Substitutions in a minibinder against a Miniimonas nuclear transport factor 2 family protein

The target is a nuclear transport factor 2 family protein from Miniimonas, or possibly one domain of it. Its site spans strands, loops and part of a helix, mixing hydrophobic side chains with acidic and other polar ones.

Target sequence: MIEPSGTASLHEAESAFQVAFRTGDVVALEEILHPDVRYVGPDGITVDRAADLAARRSGVLVLDEVVELDREVQVFGPVGVSRVLLHLAGSVSGQPIDATLIYTRTWQWVEGRWIVVAAHASLGAVGSQVQAA

Starting minibinder, 67 residues: DEEKERRLRQLRERVEFLKEKNRRGELTSDDIFSLLIRAYSFLALNPDGAEEAEEILEIIEELRKDQ

The two are predicted to dock like this:
């Protein structure tokens, strides 16, 4: 019987990823990210796992705050999607960043755990509001 | 490396675009963040490009002073 317990486990996986993401835990990040993952940032440029981990390991990207403002998860069998609105504060090579981004992560359930297979981020406008129809 | 040079050319073109926007008084904090993200992507993809990125980071610092 397939149950929404996959949804609960995806919530846990997203939360674990955010801890690793905030702290720059490259060991945990490497375990959660599929080797062939592709991340597309707000600039539209694709970065692979090796490049992403290297930037965290070298301190090019340092995050001091990762604050979740909103979350939605969906599970489609062995495929999961999380969308999170995050406020980030930190630095890129010593230059301060302070921004709100929407991350969409695509996950795959493999051998009892969720692995990120794709991710995209876009700017979340401060004060963004969706008008109800 | 031709790919590195292409990425650097694109980054420099974006810098010039934002410098012009700044001259018009139209630069925003989101524009500066976007440029920082492009610098991050360049450094992530070209770890040996720190000196080239330093030029861009100095320009970002100057643009912030005008905010």
């Amino acid at each position: 019987m397939i149950e929404p317990s996959g949804t609960a486990s995806l919530h846990e996986a997203e939360s674990a990823f955010q801890v690793a993401f905030r702290t720059g835990d490259v060991v945990a990040l490497e375990e959660i990210l599929h080797p062939d993952v592709r991340y597309v940032g707000p600039d539209g440029i694709t970065v692979d796992r090796a490049a992403d981990l290297a930037a965290r390991r070298s301190g090019v990207l340092v995050l001091d705050e990762v604050v979740e403002l909103d979350r939605e998860v969906q599970v489609f069998g062995p495929v999961g999607v999380s969308r999170v609105l995050l406020h980030l504060a930190g630095s890129v090579s010593g230059q301060p960043i302070d921004a709100t981004l929407i991350y969409t992560r695509t996950w795959q359930w493999v051998e009892g755990r969720w692995i990120v297979v794709a991710a995209h981020a876009s700017l979340g406008a401060v004060g963004s509001q969706v008008q109800a129809a | 490396d031709e790919e590195k040079e292409r990425r650097l050319r694109q980054l420099r073109e974006r810098v010039e675009f934002l410098k012009e926007k700044n001259r018009r008084g139209e630069l925003t904090s989101d524009d500066i963040f976007s440029l920082l993200i492009r610098a991050y992507s360049f450094l992530a993809l070209n770890p040996d490009g720190a000196e080239e990125a330093e030029e861009i980071l100095e320009i970002i610092e100057e643009l912030r002073k005008d905010q």

The binder meets the site mainly through helix 2, with further contacts from helix 3. All structures here are predicted, and the binding outcomes are computed from them, not measured. Each candidate is made from the best design so far and compared with it.

The first candidate, p.Arg38Gly, removes a helix 2 side chain that rests against target Asp43. It is predicted to bind worse and is set aside. Glycine hardly reaches Asp43, and losing a positive charge beside this acid may be costly in this design.

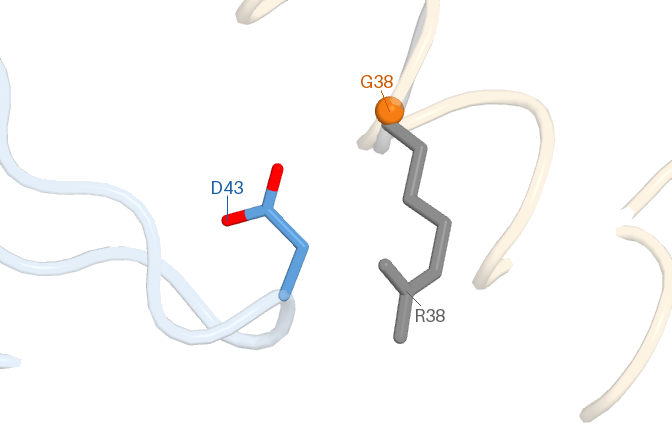
The p.Arg38Gly substitution beside target Asp43, with the old side chain gray, the new residue orange and the target blue. Here and below, any dashes link polar atoms that lie close in one sampled model; the text follows the consensus of the predictions, so the two can differ.

In p.Leu36Ser, serine replaces a helix 2 leucine lying against target Gln95 and Ile97. This is predicted to diminish binding sharply. No reliable bound arrangement emerges, possibly because a small polar group cannot cover the same surface.

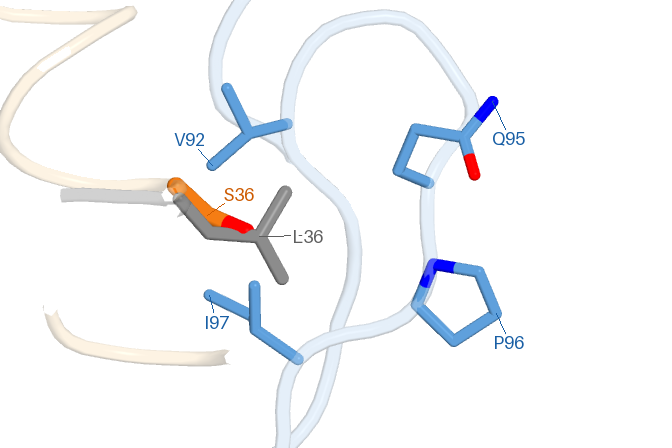
The p.Leu36Ser substitution with target Val92, Gln95, Pro96 and Ile97.

The pair p.Leu36Lys/p.Ile37Tyr changes that leucine and its neighbor, which contacts target Pro42 and Asp43. The candidate is a far poorer predicted binder and cannot be placed with confidence. Either the new charge or the bulky ring could be the cause.

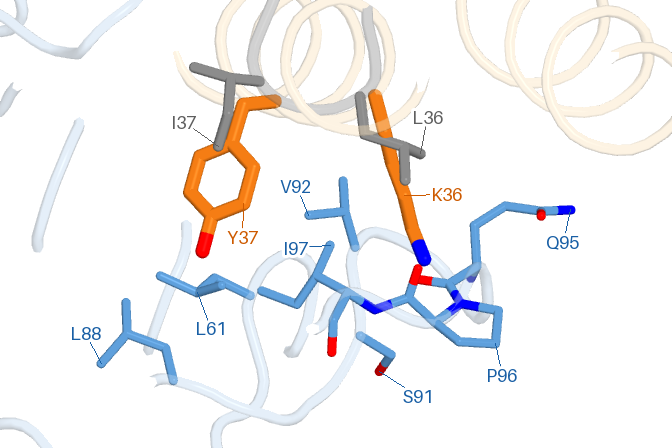
The p.Leu36Lys/p.Ile37Tyr variant laid onto the earlier pose, near target Leu61, Val92, Gln95 and Ile97.

Next, p.Tyr40Ile replaces a helix 2 tyrosine that hydrogen bonds to target Asp52 and touches Ala55, Val60, Leu61 and Val92. It is predicted to bind much worse, with no dependable pose. Isoleucine has no hydroxyl and probably cannot span this patch.

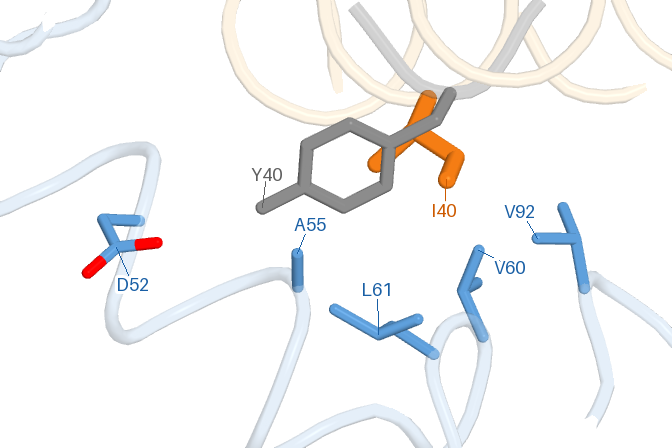
The p.Tyr40Ile substitution among target Asp52, Ala55, Val60, Leu61 and Val92.

Candidate p.Tyr40Phe/p.Ala44Tyr alters the same tyrosine and, one turn along, an alanine facing target Ala51. It is a much poorer predicted binder, and its placement is uncertain. The missing hydroxyl and crowding at position 44 are both plausible causes.

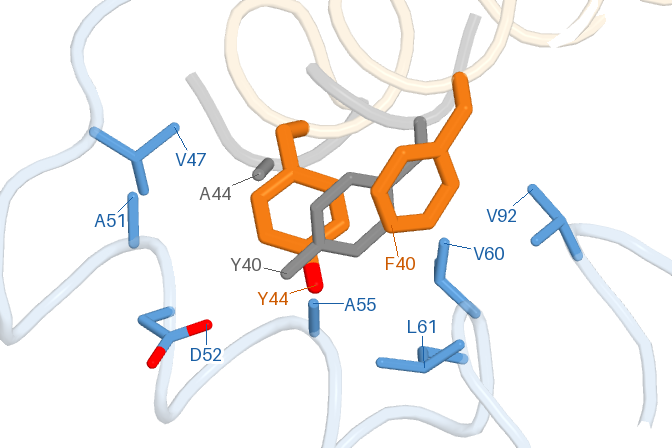
The p.Tyr40Phe/p.Ala44Tyr pair near target Val47, Ala51, Asp52 and Leu61.

In p.Arg14Lys/p.Ile37Met, the helix 1 arginine has no stable target contact, while the isoleucine meets target Pro42 and Asp43. Predicted binding is about the same, and neither substitution is kept. Methionine retains both contacts, suggesting that a flexible hydrophobic chain can stand in here.

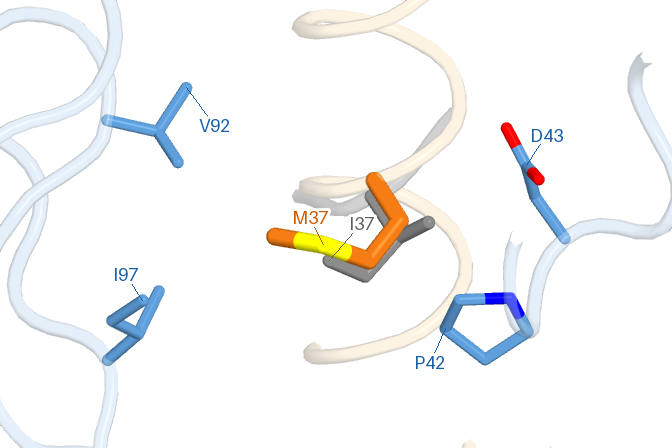
The p.Ile37Met substitution with target Pro42, Asp43, Val92 and Ile97.

The substitution p.Ser34Val changes a helix 2 serine that makes no consistent contact. It is predicted to boost binding greatly and is carried forward. Val34 rests on target Asp43, probably extending the buried surface. Elsewhere, binder Asp30 reaches target Leu123, binder Leu36 trades target Ile97 for Val92, and binder Tyr40 loses its hydrogen bond, so small adjustments across the interface may also matter.

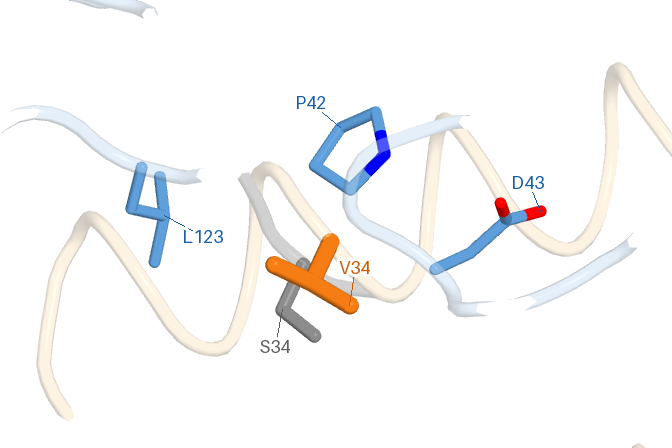
The p.Ser34Val substitution with target Pro42, Asp43 and Leu123.

On helix 3, p.Leu57Ile replaces a leucine that now shares a backbone hydrogen bond with target Gln95. Predicted binding is essentially unchanged, so leucine stays. Isoleucine lies against target Ser93 and Gln95, apparently an even exchange.

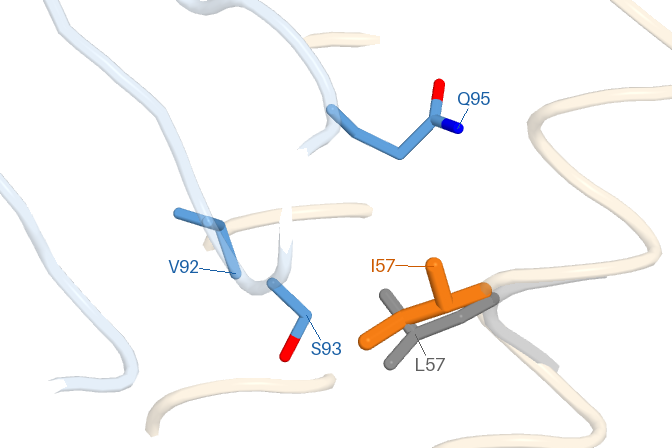
The p.Leu57Ile substitution with target Val92, Ser93 and Gln95.

Candidate p.Leu45Lys alters a helix 2 leucine that only grazes target Ile45, Thr46, Val47 and Ala51. It is predicted to bind far worse. Lysine touches target Ile45 and hydrogen bonds to the Thr46 backbone, so the contacts do not explain the loss. Drawing a charge out of water beside hydrophobic residues may be costly.

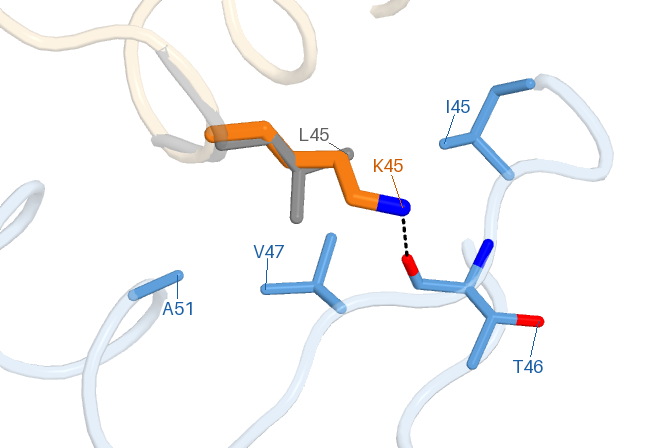
The p.Leu45Lys substitution with target Ile45, Thr46, Val47 and Ala51.

The substitution p.Glu58Arg reverses the charge of a helix 3 residue that just brushes target Gln95. Predicted binding stays level, and glutamate is retained. Arginine makes no lasting target contact, which may explain the tolerance.

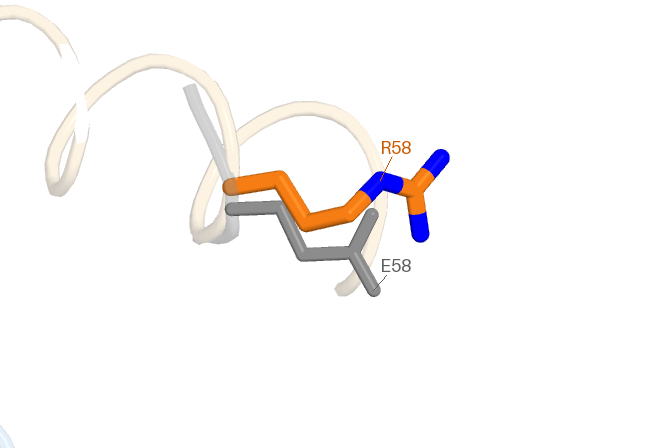
The p.Glu58Arg substitution, with no target residue close enough to be drawn.

In p.Ser41Ala/p.Leu57Glu, the helix 2 serine hydrogen bonds to target Asp43 and touches Ile45, and the leucine has a backbone hydrogen bond with target Gln95. The pair is predicted to diminish binding severely, leaving no reliable pose. Losing the hydroxyl could account for this, as could adding negative charge near an acidic target.

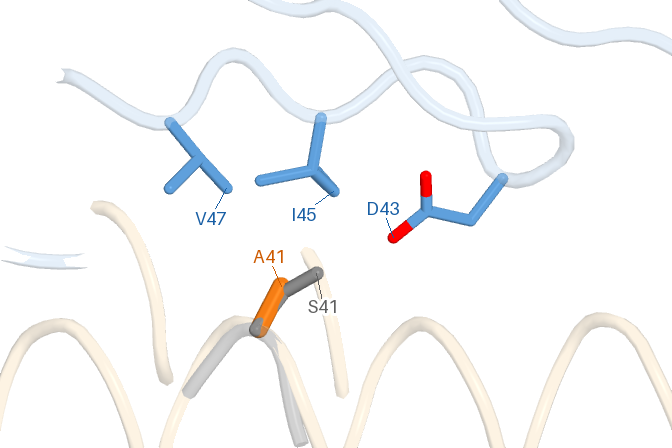
The p.Ser41Ala substitution with target Asp43, Ile45 and Val47.

Candidate p.Ile37Phe/p.Arg38Gly replaces the isoleucine on target Pro42 and Asp43 and the arginine now against target Asp43 and Ile45. It is predicted to bind far worse. Phenylalanine additionally reaches target Tyr39 and Gly41, while glycine scarcely meets Asp43. An ill-fitting ring or the missing arginine could be responsible.

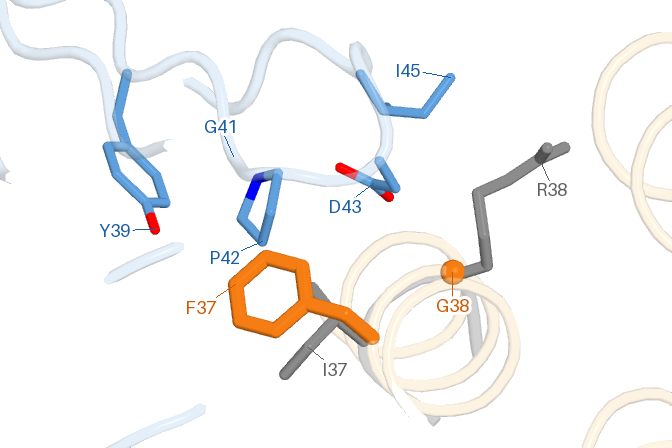
The p.Ile37Phe/p.Arg38Gly pair with target Tyr39, Gly41, Pro42, Asp43 and Ile45.

In p.Arg38Tyr, a ring replaces that same arginine beside target Asp43 and Ile45. The result is a much poorer predicted binder. Tyrosine keeps only the Asp43 contact, and the pose shifts. Binder Asp30, Val34 and Tyr40 lose contacts, while helix 1 meets the target and brings binder Arg7 near the like-charged target Arg38. This displacement probably contributes to the loss.

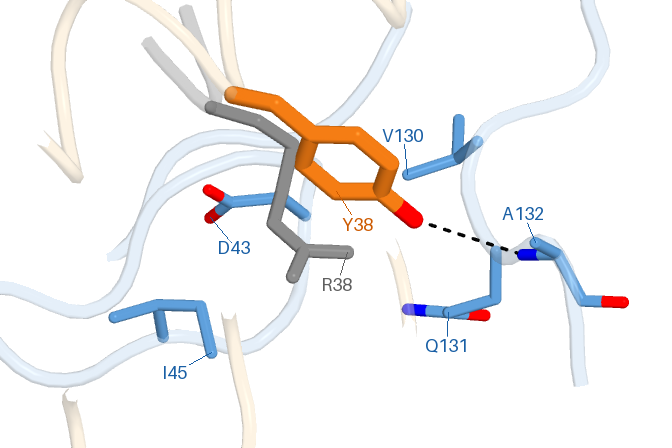
The p.Arg38Tyr substitution with target Asp43, Ile45, Val130, Gln131 and Ala132.

The pair p.Ile37Phe/p.Leu45Ile changes the isoleucine over target Pro42 and Asp43 and the leucine that skims target Val47 and its neighbors. It is predicted to diminish binding greatly. Phe37 adds target Gly41 and binder Ile45 settles on target Val47, but binder Leu36 leaves target Val92 and the hydrogen bond to target Gln95 disappears. The ring is a suspect because both Phe37 candidates fare badly, although neither isolates it.

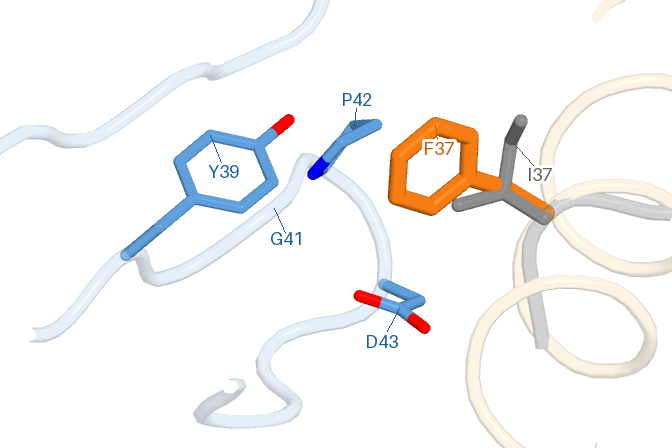
The p.Ile37Phe substitution with target Tyr39, Gly41, Pro42 and Asp43.

Candidate p.Val15Ala/p.Phe33Val shrinks a helix 1 valine with no regular target contact and a helix 2 phenylalanine covering target Pro42, Ile97, Ala99, Leu101 and Leu123. It is predicted to bind better, and both substitutions are carried forward. Val33 only grazes target Asp98 and Ala99, but binder Leu36 regains target Ile97, and binder Tyr40 recovers target Val92 and its bond to Asp52 while leaving Val60. Removing the ring may let helix 2 seat better, though Ala15 could also contribute.

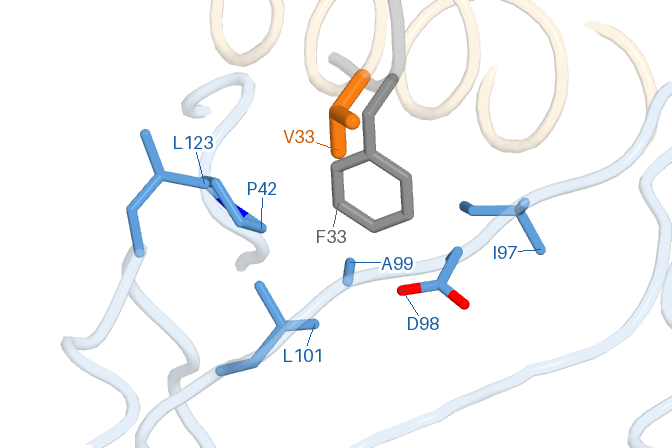
The p.Phe33Val substitution with target Pro42, Ile97, Ala99, Leu101 and Leu123.

In p.Asp30Asn/p.Leu36Pro, the aspartate touches target Leu123, and the leucine lies against target Val92, Gln95 and Ile97. The candidate is predicted to bind far worse and has no trustworthy placement. Proline probably distorts helix 2 as well as removing the leucine side chain, but a role for Asn30 cannot be excluded.

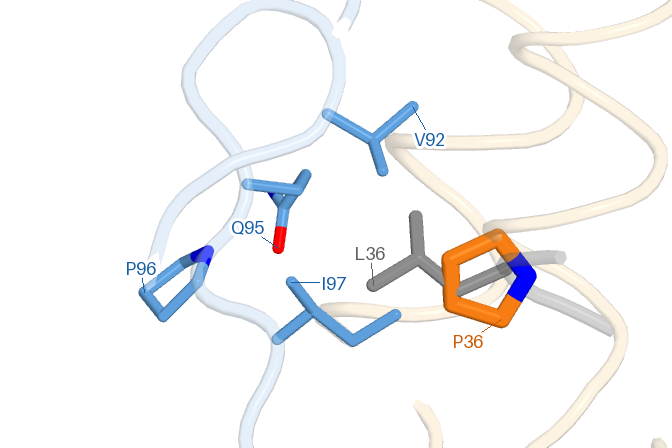
The p.Leu36Pro substitution laid onto the earlier pose, with target Val92, Gln95, Pro96 and Ile97.

The pair p.Ala39Leu/p.Leu57Ile alters a helix 2 alanine with no persistent contact and the leucine resting on target Gln95. It is predicted to boost binding and becomes the best design so far. Leu39 reaches target Val92 and Ile57 keeps Gln95. Elsewhere, binder Glu61 hydrogen bonds to target Gln95, and binder Val33 and Arg64 settle on target Ala99 and Pro96, respectively. Since p.Leu57Ile alone is neutral in an earlier design, the new hydrophobic contact of Leu39 is the likelier cause.

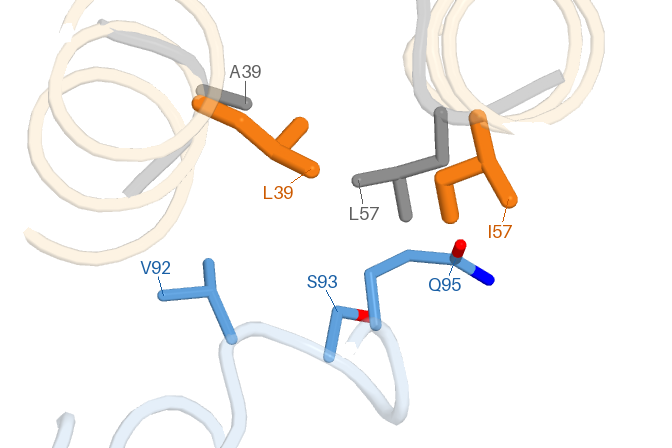
The p.Ala39Leu/p.Leu57Ile pair with target Val92, Ser93 and Gln95.

Candidate p.Arg38Gly/p.Ala50Val changes the arginine on target Asp43 and a helix 3 alanine without a stable target contact. Predicted binding is about the same, and neither substitution is kept. Glycine again hardly meets Asp43, but binder Ile37 gains target Leu101 and binder Leu45 gains target Val47, which may compensate.

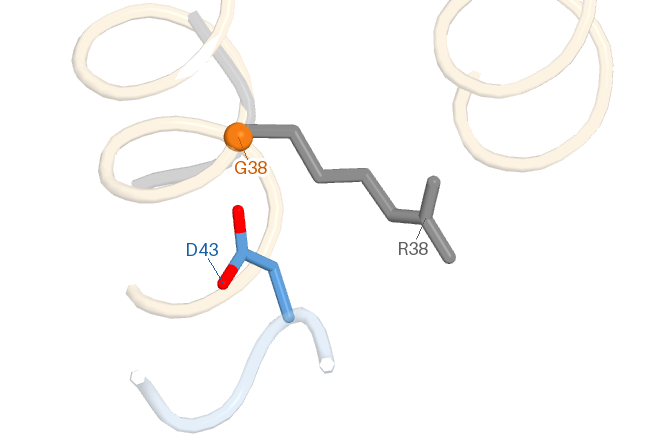
The p.Arg38Gly substitution with target Asp43.

In p.Ile37Asn, a polar amide replaces the isoleucine against target Pro42 and Asp43. It is predicted to bind worse. Asparagine touches the same residues, so the loss probably reflects a poorer chemical match to the nonpolar proline ring.

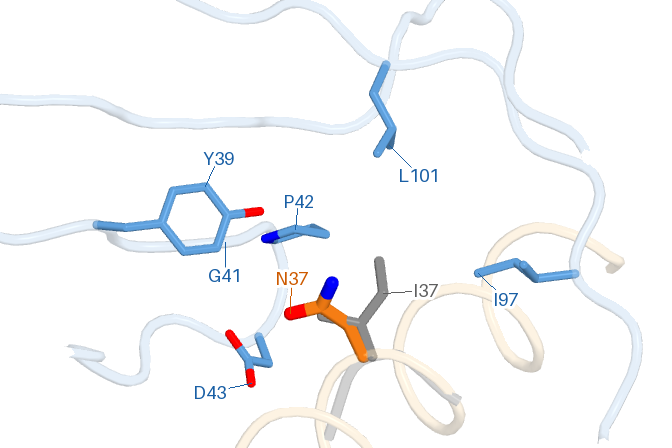
The p.Ile37Asn substitution with target Pro42, Asp43, Ile97 and Leu101.

The best design overall carries p.Val15Ala/p.Phe33Val/p.Ser34Val/p.Ala39Leu/p.Leu57Ile. It is predicted to bind far better than the start, and its interface is modelled with confidence.

Final sequence: DEEKERRLRQLRERAEFLKEKNRRGELTSDDIVVLLIRLYSFLALNPDGAEEAEEIIEIIEELRKDQ

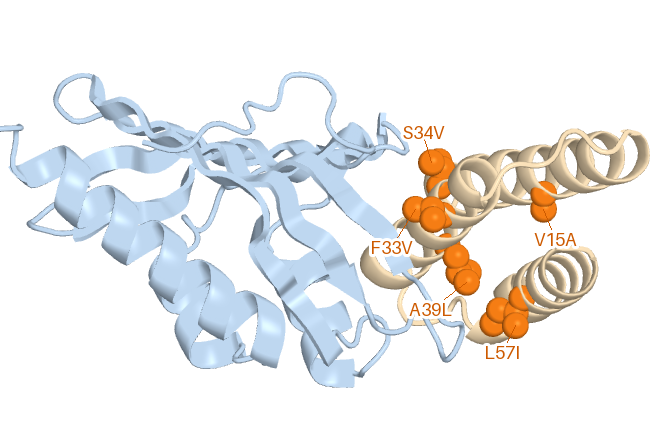
The final complex, with the target pale blue, the binder pale orange and side chains that differ from the start as orange spheres.

The predictions favor a largely hydrophobic face on helix 2 with a few well-placed polar groups. Binder Leu36 covers target Gln95 and Ile97, while binder Tyr40 spans target Ala55, Leu61 and Val92 and hydrogen bonds to Asp52. Around target Pro42 and Asp43, they favor valine at binder position 34, the clearest single gain, and isoleucine or methionine at 37. Binder Ser41 and Ala44 appear worth keeping, although neither is tested alone, and arginine is the safest choice at 38, where tolerance of glycine depends on context. Valine at 33 and leucine at 39 each belong to a favorable pair. On helix 3, Ile57, Glu61 and Arg64 hold the target loop at Gln95 and Pro96. The predictions argue against polar residues or proline at binder position 36, asparagine and probably aromatic rings at 37, tyrosine at 38, isoleucine at 40 and lysine at 45.